The surface this nanobody covers on its target, a SnoaL-like domain-containing protein, combines a hydrophobic patch formed largely by helices, a short loop with exposed backbone, and neighbouring strands. All structures and binding outcomes described here are computed predictions, not measurements.

Target sequence: MSKAENIALARRLYESGASPEVTAKVMAADIVWDITPGFPKGGLYYGYESTVKDFFGQFMPLFASWGSEAQEYYADDENHVFVVGVYHGVTKDGKKVDVRFMHLWTVRDGQLAALKQTADSYVVQHAIGN

Starting nanobody: QVQLVESGGALVQPGGSLRLSCAASGFIFLTRAMRWYRQAPGKEREWVAGIFRMFGFTSYEDSVEGRFTISRDDARNTVYLQMNSLKPEDTAVYYCTKTAYGKRDREEEEYWGQGTQVTVSS

Folding the sequences together gives this model.
């Protein structure tokens, strides 16, 4: 796929707000979800089902609101998309969290096959009382 | 112009159920997380429930978890709050709100509708 097609694939994910309809189509069934260790529920998750159930199922209940605003997209000549953006979160007791993230996506066969993520984890952990 | 119209509030006995609706217009509903808040007389407005775009997850304030269910109907641009096992402490005006997908929100500057009154009493 071209750089533009790889970027469009990643952009579709963010612009949908990672809706279940879009994620089921654009994320590979065997996706590797690599969340920086310091982030809440950080670690490696293997497969779409485990990513949703084991990472997001434990992460999302920490917040009243959470979303990813993609701001900058870059692609290499191979199969990577690098996204710079900001997480916007609100905890259940009303604390606002705005932290920069960096997402490195690997594209394979027209799908997102891997994410390597990093973000300012101190701000997020502190907001949820850790 | 954004419009959020809450409905379905009523007087109900303790232990009863209600389904609130929030009809949304004037923005792209599919891209927005939606939230319910409530405000009892003399109290601050407080968050009750949220439905995220992200994988369709939901989240609840501790005192309503297991009793209330938030859902959305994207075809009708509508958010619902199913309230079961209602208690007198659930008495409040209920409001829905939206959040910008991927955008910093200022909750004091969020758009708010008129709300719908829920009263739980004998």
């Amino acid at each position: 796929m071209s750089k533009a097609e790889n970027i469009a694939l990643a952009r579709r994910l963010y612009e949908s707000g990672a809706s279940p309809e879009v994620t089921a189509k654009v994320m590979a069934a065997d996706i590797v979800w690599d969340i920086t260790p310091g982030f809440p529920k950080g670690g490696l998750y293997y497969g779409y089902e485990s990513t949703v159930k084991d990472f997001f199922g434990q992460f999302m209940p920490l917040f009243a609101s959470w979303g990813s605003e993609a701001q900058e997209y870059y692609a290499d000549d191979e199969n990577h998309v690098f996204v710079v953006g900001v997480y916007h979160g609100v905890t259940k007791d009303g604390k606002k969290v705005d932290v920069r993230f960096m997402h490195l996506w690997t594209v394979r066969d027209g799908q997102l096959a891997a994410l390597k993520q990093t973000a300012d984890s101190y701000v997020v952990q502190h907001a949820i009382g850790n | 112009q954004v419009q959020l119209v809450e409905s379905g509030g009523a007087l109900v006995q303790p232990g009863g159920s209600l389904r609130l609706s929030c009809a949304a217009s004037g923005f792209i509903f599919l891209t927005r997380a939606m939230r319910w808040y409530r405000q009892a007389p003399g109290k601050e407005r407080e968050w009750v429930a949220g439905i995220f775009r992200m994988f369709g997850f939901t989240s609840y304030e501790d005192s309503v978890e297991g009793r209330f269910t938030i859902s959305r109907d994207d075809a009708r641009n509508t958010v619902y709050l199913q309230m079961n096992s209602l208690k007198p402490e659930d008495t409040a005006v209920y409001y829905c709100t939206k959040t910008a997908y991927g955008k910093r929100d200022r909750e004091e500057e969020e758009y708010w509708g008129q709300g719908t009154q829920v009263t739980v009493s004998s």

Numbering runs sequentially along each chain, without an antibody numbering scheme. Of the three binding loops, CDR2 makes most of the initial contact: its M54, F55 and F57 gather around target F56.

## Candidate 1: M54V

Under M54V, the interface is predicted to become weaker. In CDR2, M54 hydrogen-bonds backbone to backbone with target G17 and rests against target A18, F56, M60 and W66. With valine, the binder cannot be placed reliably; branching so near the backbone may fit poorly. Methionine stays.

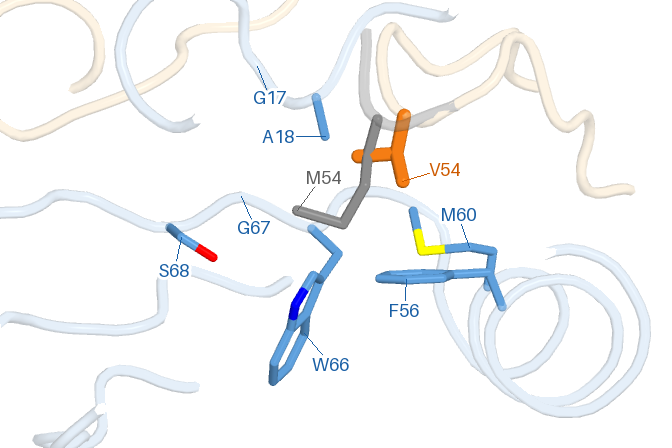
M54V is shown near target G17, M60 and W66, with the old side chain gray, the new one orange and target residues blue. The close-ups each come from a single predicted structure, whose polar contacts are dashed; only those that persist from model to model count as bonds in the text.

## Candidate 2: L30R, R53T

L30R with R53T appears beneficial to predicted binding. CDR2 position 53 trades a salt bridge with target E21 for a hydrogen bond to the target G17 backbone. Position 30, in CDR1, makes no stable contact either way, so threonine is the likelier contributor, though untested alone. Both substitutions carry forward.

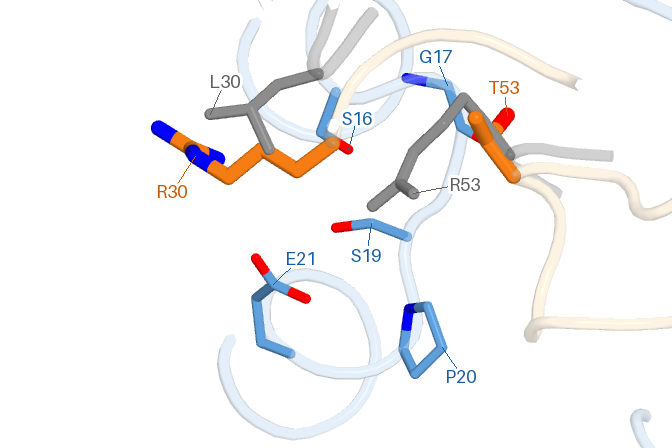
R53T and L30R are shown with target G17 and E21.

## Candidate 3: F29G, R32H, M54A, E109Y

With F29G, R32H, M54A and E109Y, the modelled interaction is reinforced. The binder shifts and CDR1 engages: H32 meets target W66, G67 and H88, R30 bonds to the target E15 backbone, and A33 touches target S65.

A54 gives up methionine's packing but keeps the backbone bond to target G17, while T53 loses its own bond there. Binder positions 29 and 109 still lack lasting contacts. Credit cannot be divided, and all four substitutions are kept.

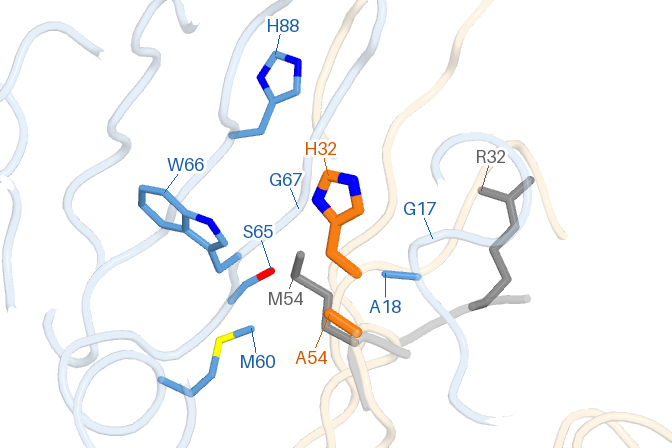
M54A and R32H are shown with target G17, W66, G67 and H88.

## Candidate 4: A33Y, R35M

A33Y with R35M sends predicted affinity sharply down. In CDR1, A33 and R35 lie against target S65 and A64, respectively. Tyrosine may be too bulky beside this strand, but no dependable pose emerges to show it. Neither is kept.

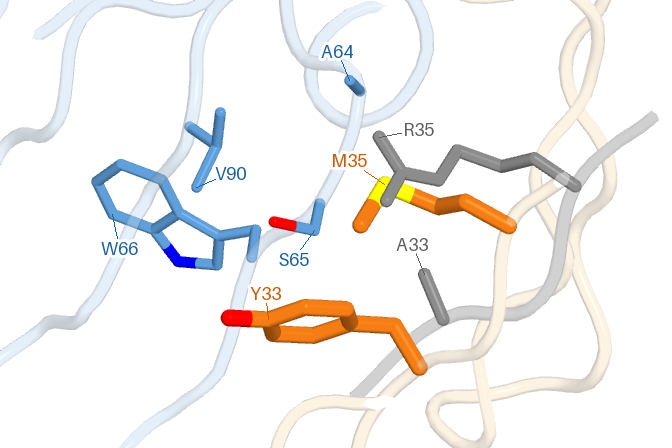
A33Y and R35M are shown with target A64 and S65.

## Candidate 5: A54Y, R106N

The binder with A54Y and R106N is a weaker predicted hit than the best design so far. Tyrosine reaches the hydrophobic patch and bonds to target S68, but loses the backbone bond to target G17. In CDR3, N106 forfeits arginine's salt bridge with target E69, and binder R30 and K103 release target E15. The added packing apparently cannot repay these losses, and both substitutions are dropped.

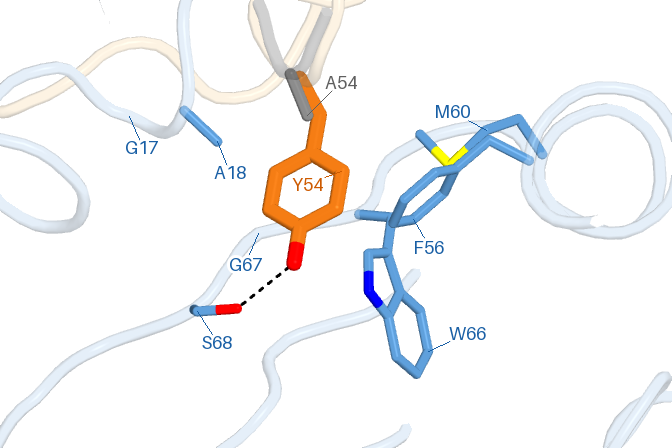
A54Y is shown with target G17, F56, M60 and S68.

## Candidate 6: G56P, R106M

Under G56P and R106M, expected affinity goes down steeply, with no reliable pose. Binder G56 only grazes target P20, but proline could distort CDR2 by restricting its backbone. Methionine also cannot replace R106's salt bridge with target E69. Either may be responsible, and neither is kept.

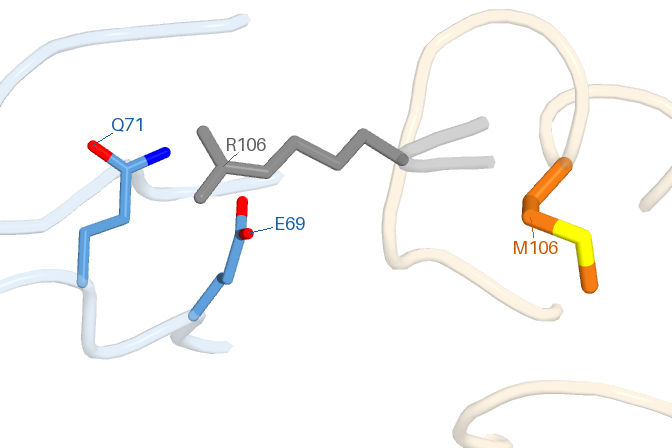
R106M is shown near target E69 and Q71, with the variant laid onto the earlier design's pose.

## Candidate 7: E108V

Under E108V, the interface is predicted to become stronger. This CDR3 glutamate sits near target D98, another negative charge. Valine keeps the contact with target H88 and adds a hydrogen bond from its backbone to target K96. Relief of repulsion plausibly helps, and V108 carries forward.

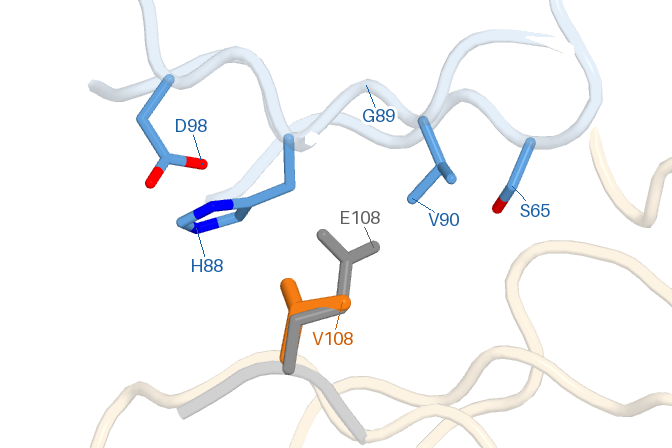
E108V is shown with target H88, V90 and D98.

## Candidate 8: F57V

F57V appears beneficial to modelled binding. Phenylalanine covers target F56, G57, M60 and P61, whereas valine retains only F56 and M60. Binder H32 also leaves target H88. These losses do not explain the gain, though a smaller residue may sit more easily against the helix. V57 is kept.

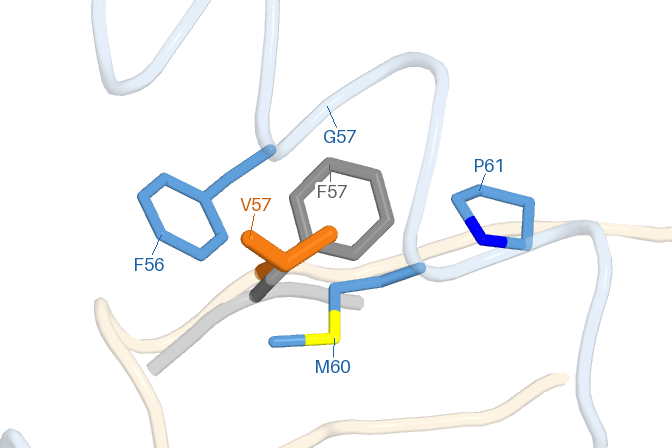
F57V is shown with target F56, G57, M60 and P61.

## Candidate 9: T53M, F55S

Due to T53M and F55S, the predicted interaction is severely undermined, leaving no trustworthy pose. Binder F55 nestles among target A18, T23, M27, V52 and F56, a hydrophobic pocket that small, polar serine is unlikely to fill. Methionine may also crowd target G17 and S19, where T53 rests. Both are discarded.

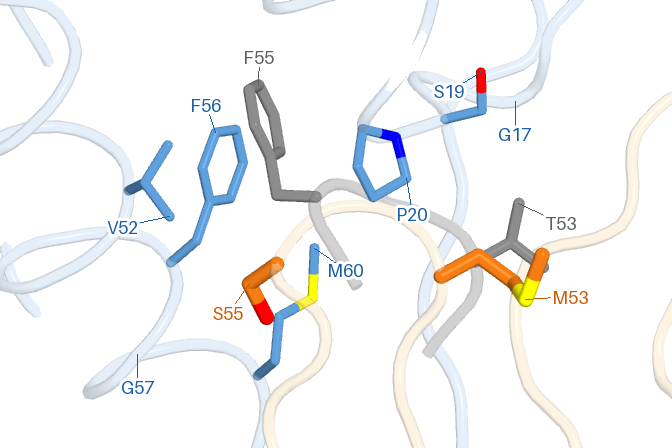
F55S and T53M are shown with target G17, S19, V52 and F56.

## Candidate 10: A54R, F55Y, G56I, T99V

Together, A54R, F55Y, G56I and T99V bring computed affinity far down. Three consecutive CDR2 residues grow beside the target's short loop, and tyrosine brings a hydroxyl to the hydrophobic pocket. CDR3 position 99, beside target S65, loses its hydroxyl. Crowding is plausible, but the binder's placement is too uncertain to tell. None is kept.

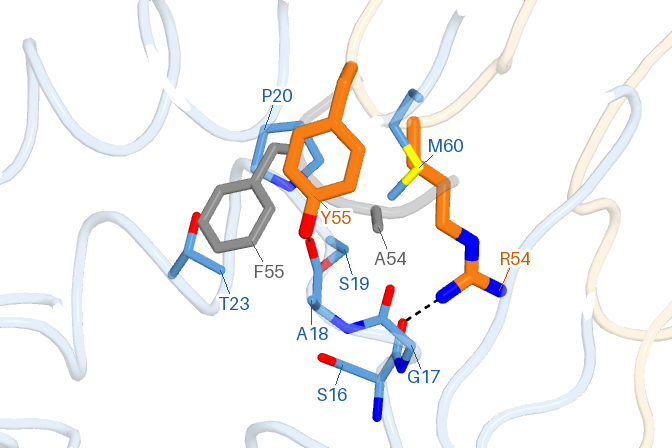
F55Y and A54R are shown with target G17, A18 and T23.

## Candidate 11: A54D, V57I

With A54D and V57I, the binder is predicted to be comparable to the best design so far. There, A54 only brushes the target; D54 makes the backbone bond to target G17 and touches target A18 and M60. I57 adds contact with target G57, while binder F55 loses its packing against target A18. The changes may offset one another, and neither is adopted.

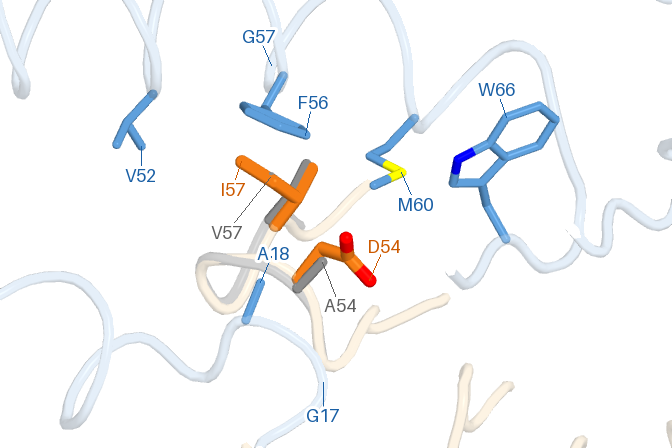
V57I and A54D are shown with target G17, A18, G57 and M60.

## Candidate 12: R30K, H32T, F55W, G56V

Under R30K, H32T, F55W and G56V, predicted affinity drops greatly. W55 reaches target W33 and Y48, V56 meets target P20, and position 30 remains marginal. However, T32 loses histidine's packing against target W66 and G67, T53 leaves target G17, and V108 loses its bond to target K96. Extra CDR2 bulk may unseat these other contacts. All four are dropped.

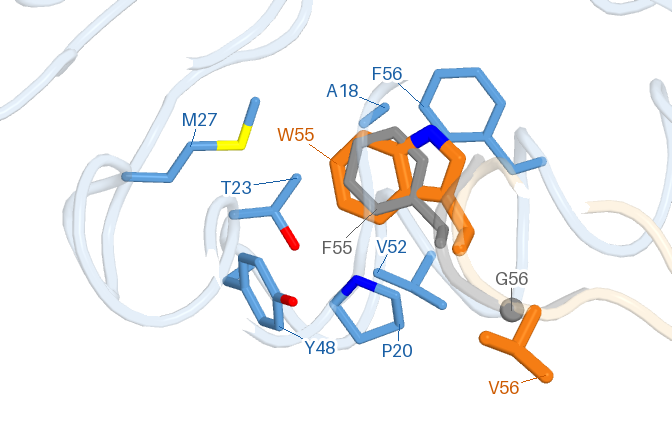
F55W and G56V are shown with target P20, M27 and Y48.

## Candidate 13: F52H, T99I

Under F52H and T99I, the interface is expected to become stronger. In CDR2, H52 gives up contact with target A64 but hydrogen-bonds to the target M60 backbone. I99 now covers target A64 as well as S65, and V108 gains target V90. Either the polar bond or the broader packing could help. Both substitutions carry forward.

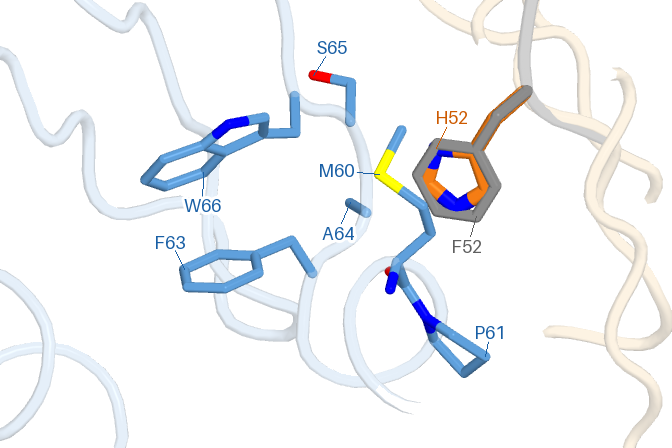
F52H is shown with target M60, A64 and S65.

## Candidate 14: V57F

V57F appears highly detrimental to predicted binding. The restored ring gains target V52 and loses target P61. Farther away, binder I99 leaves target A64 and S65, and Y101 loses its bond to target E69. Despite new contacts by binder H32 and W47, bulk here seems to disturb CDR3. Valine stays.

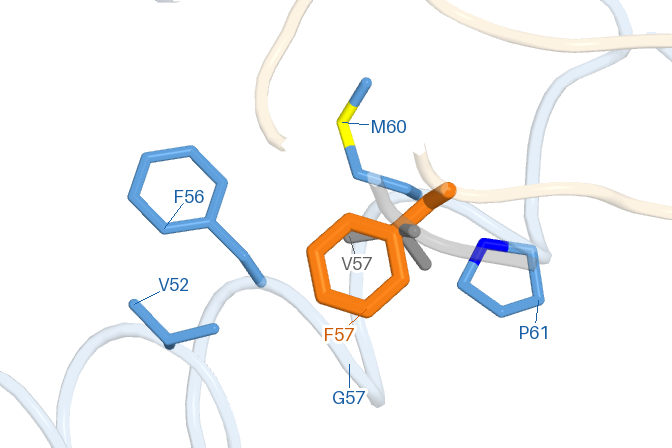
V57F is shown with target V52, F56, M60 and P61.

## Candidate 15: H52F

With H52F, the modelled interaction is essentially undisturbed. Phenylalanine exchanges the bond to target M60 for packing against target A64. Either ring serves, which points to T99I as the main source of candidate 13's gain. H52 remains.

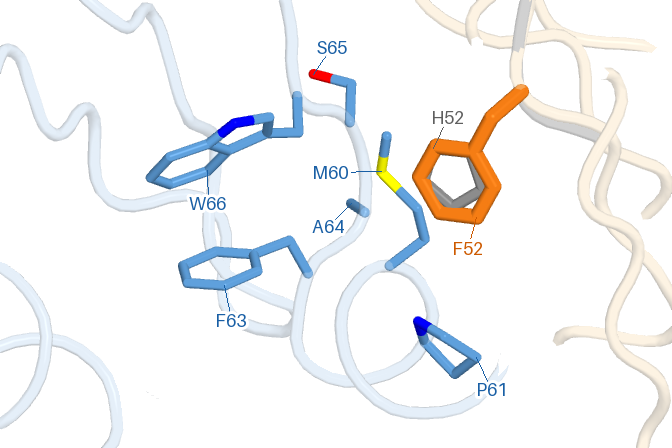
H52F is shown with target M60, A64 and S65.

## Candidate 16: H32T, R35I, G56R, V57T

H32T, R35I, G56R and V57T push predicted affinity far down. The binder shifts, and positions 32, 35 and 56 hold no lasting contact. T57 leaves the target's helix, while CDR3 releases target V90 and K96. Disturbing several packing sites at once probably dislodges the binder. None is kept.

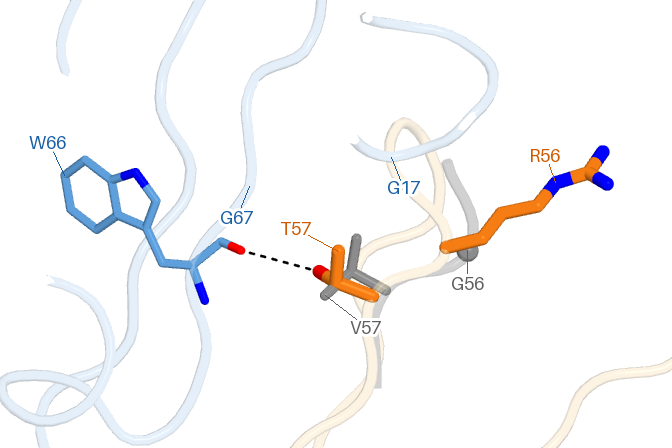
V57T and G56R are shown near target G17, W66 and G67, with the old binder laid onto the new pose.

## Candidate 17: A54T

The binder with A54T is a weaker predicted hit than the best design so far. Threonine touches target F56 and M60 and bonds to the target W66 backbone, but the bond to target G17 disappears, as does V108's to target K96. As with valine, branching near the backbone may be awkward here. Alanine stays.

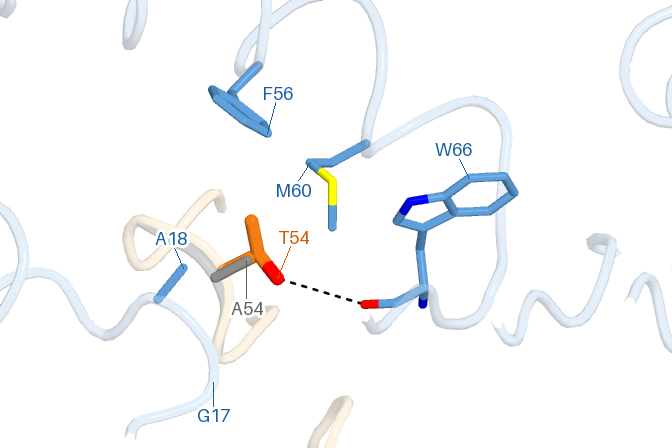
A54T is shown with target G17, F56, M60 and W66.

## What this target favors

The best design overall is candidate 13, predicted to bind far better than the start. It carries F29G, L30R, R32H, F52H, R53T, M54A, F57V, T99I, E108V and E109Y.

Final sequence: QVQLVESGGALVQPGGSLRLSCAASGFIGRTHAMRWYRQAPGKEREWVAGIHTAFGVTSYEDSVEGRFTISRDDARNTVYLQMNSLKPEDTAVYYCTKIAYGKRDREVYEYWGQGTQVTVSS

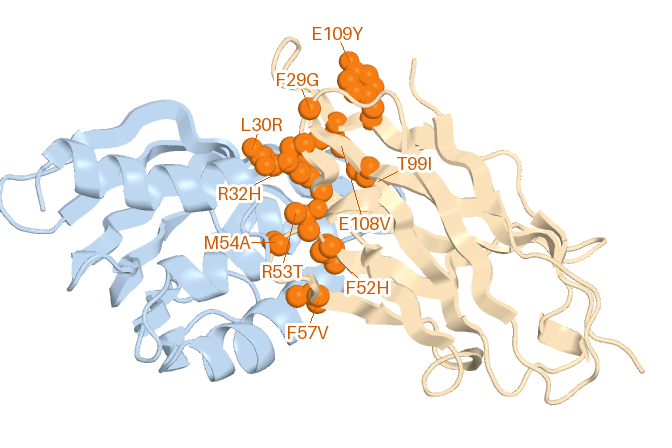
The final complex shows the target in pale blue and the binder in pale orange, with side chains that differ from the start as orange spheres.

The predictions favor a CDR2 with F55 in the hydrophobic pocket and compact neighbours: T53, A54, G56 and V57. This lets the backbone at binder positions 54 and 55 pair with target G17 and A18. Binder position 52 accepts histidine or phenylalanine.

Along the target's strands, they favor H32, A33 and R35 in CDR1 and aliphatic residues at CDR3 positions 99 and 108. Polar links complete the interface, from binder R30 to target E15, Y101 to target E69 and H88, and E107 to target K96.

The clearest things to avoid in the binder are valine or threonine at 54, phenylalanine at 57, and a negative charge at 108. Replacing F55, G56 or R106 also fares poorly, though only tested alongside other substitutions. On this surface, extra local packing tends not to improve predicted binding when it costs backbone hydrogen bonds or another loop's contacts.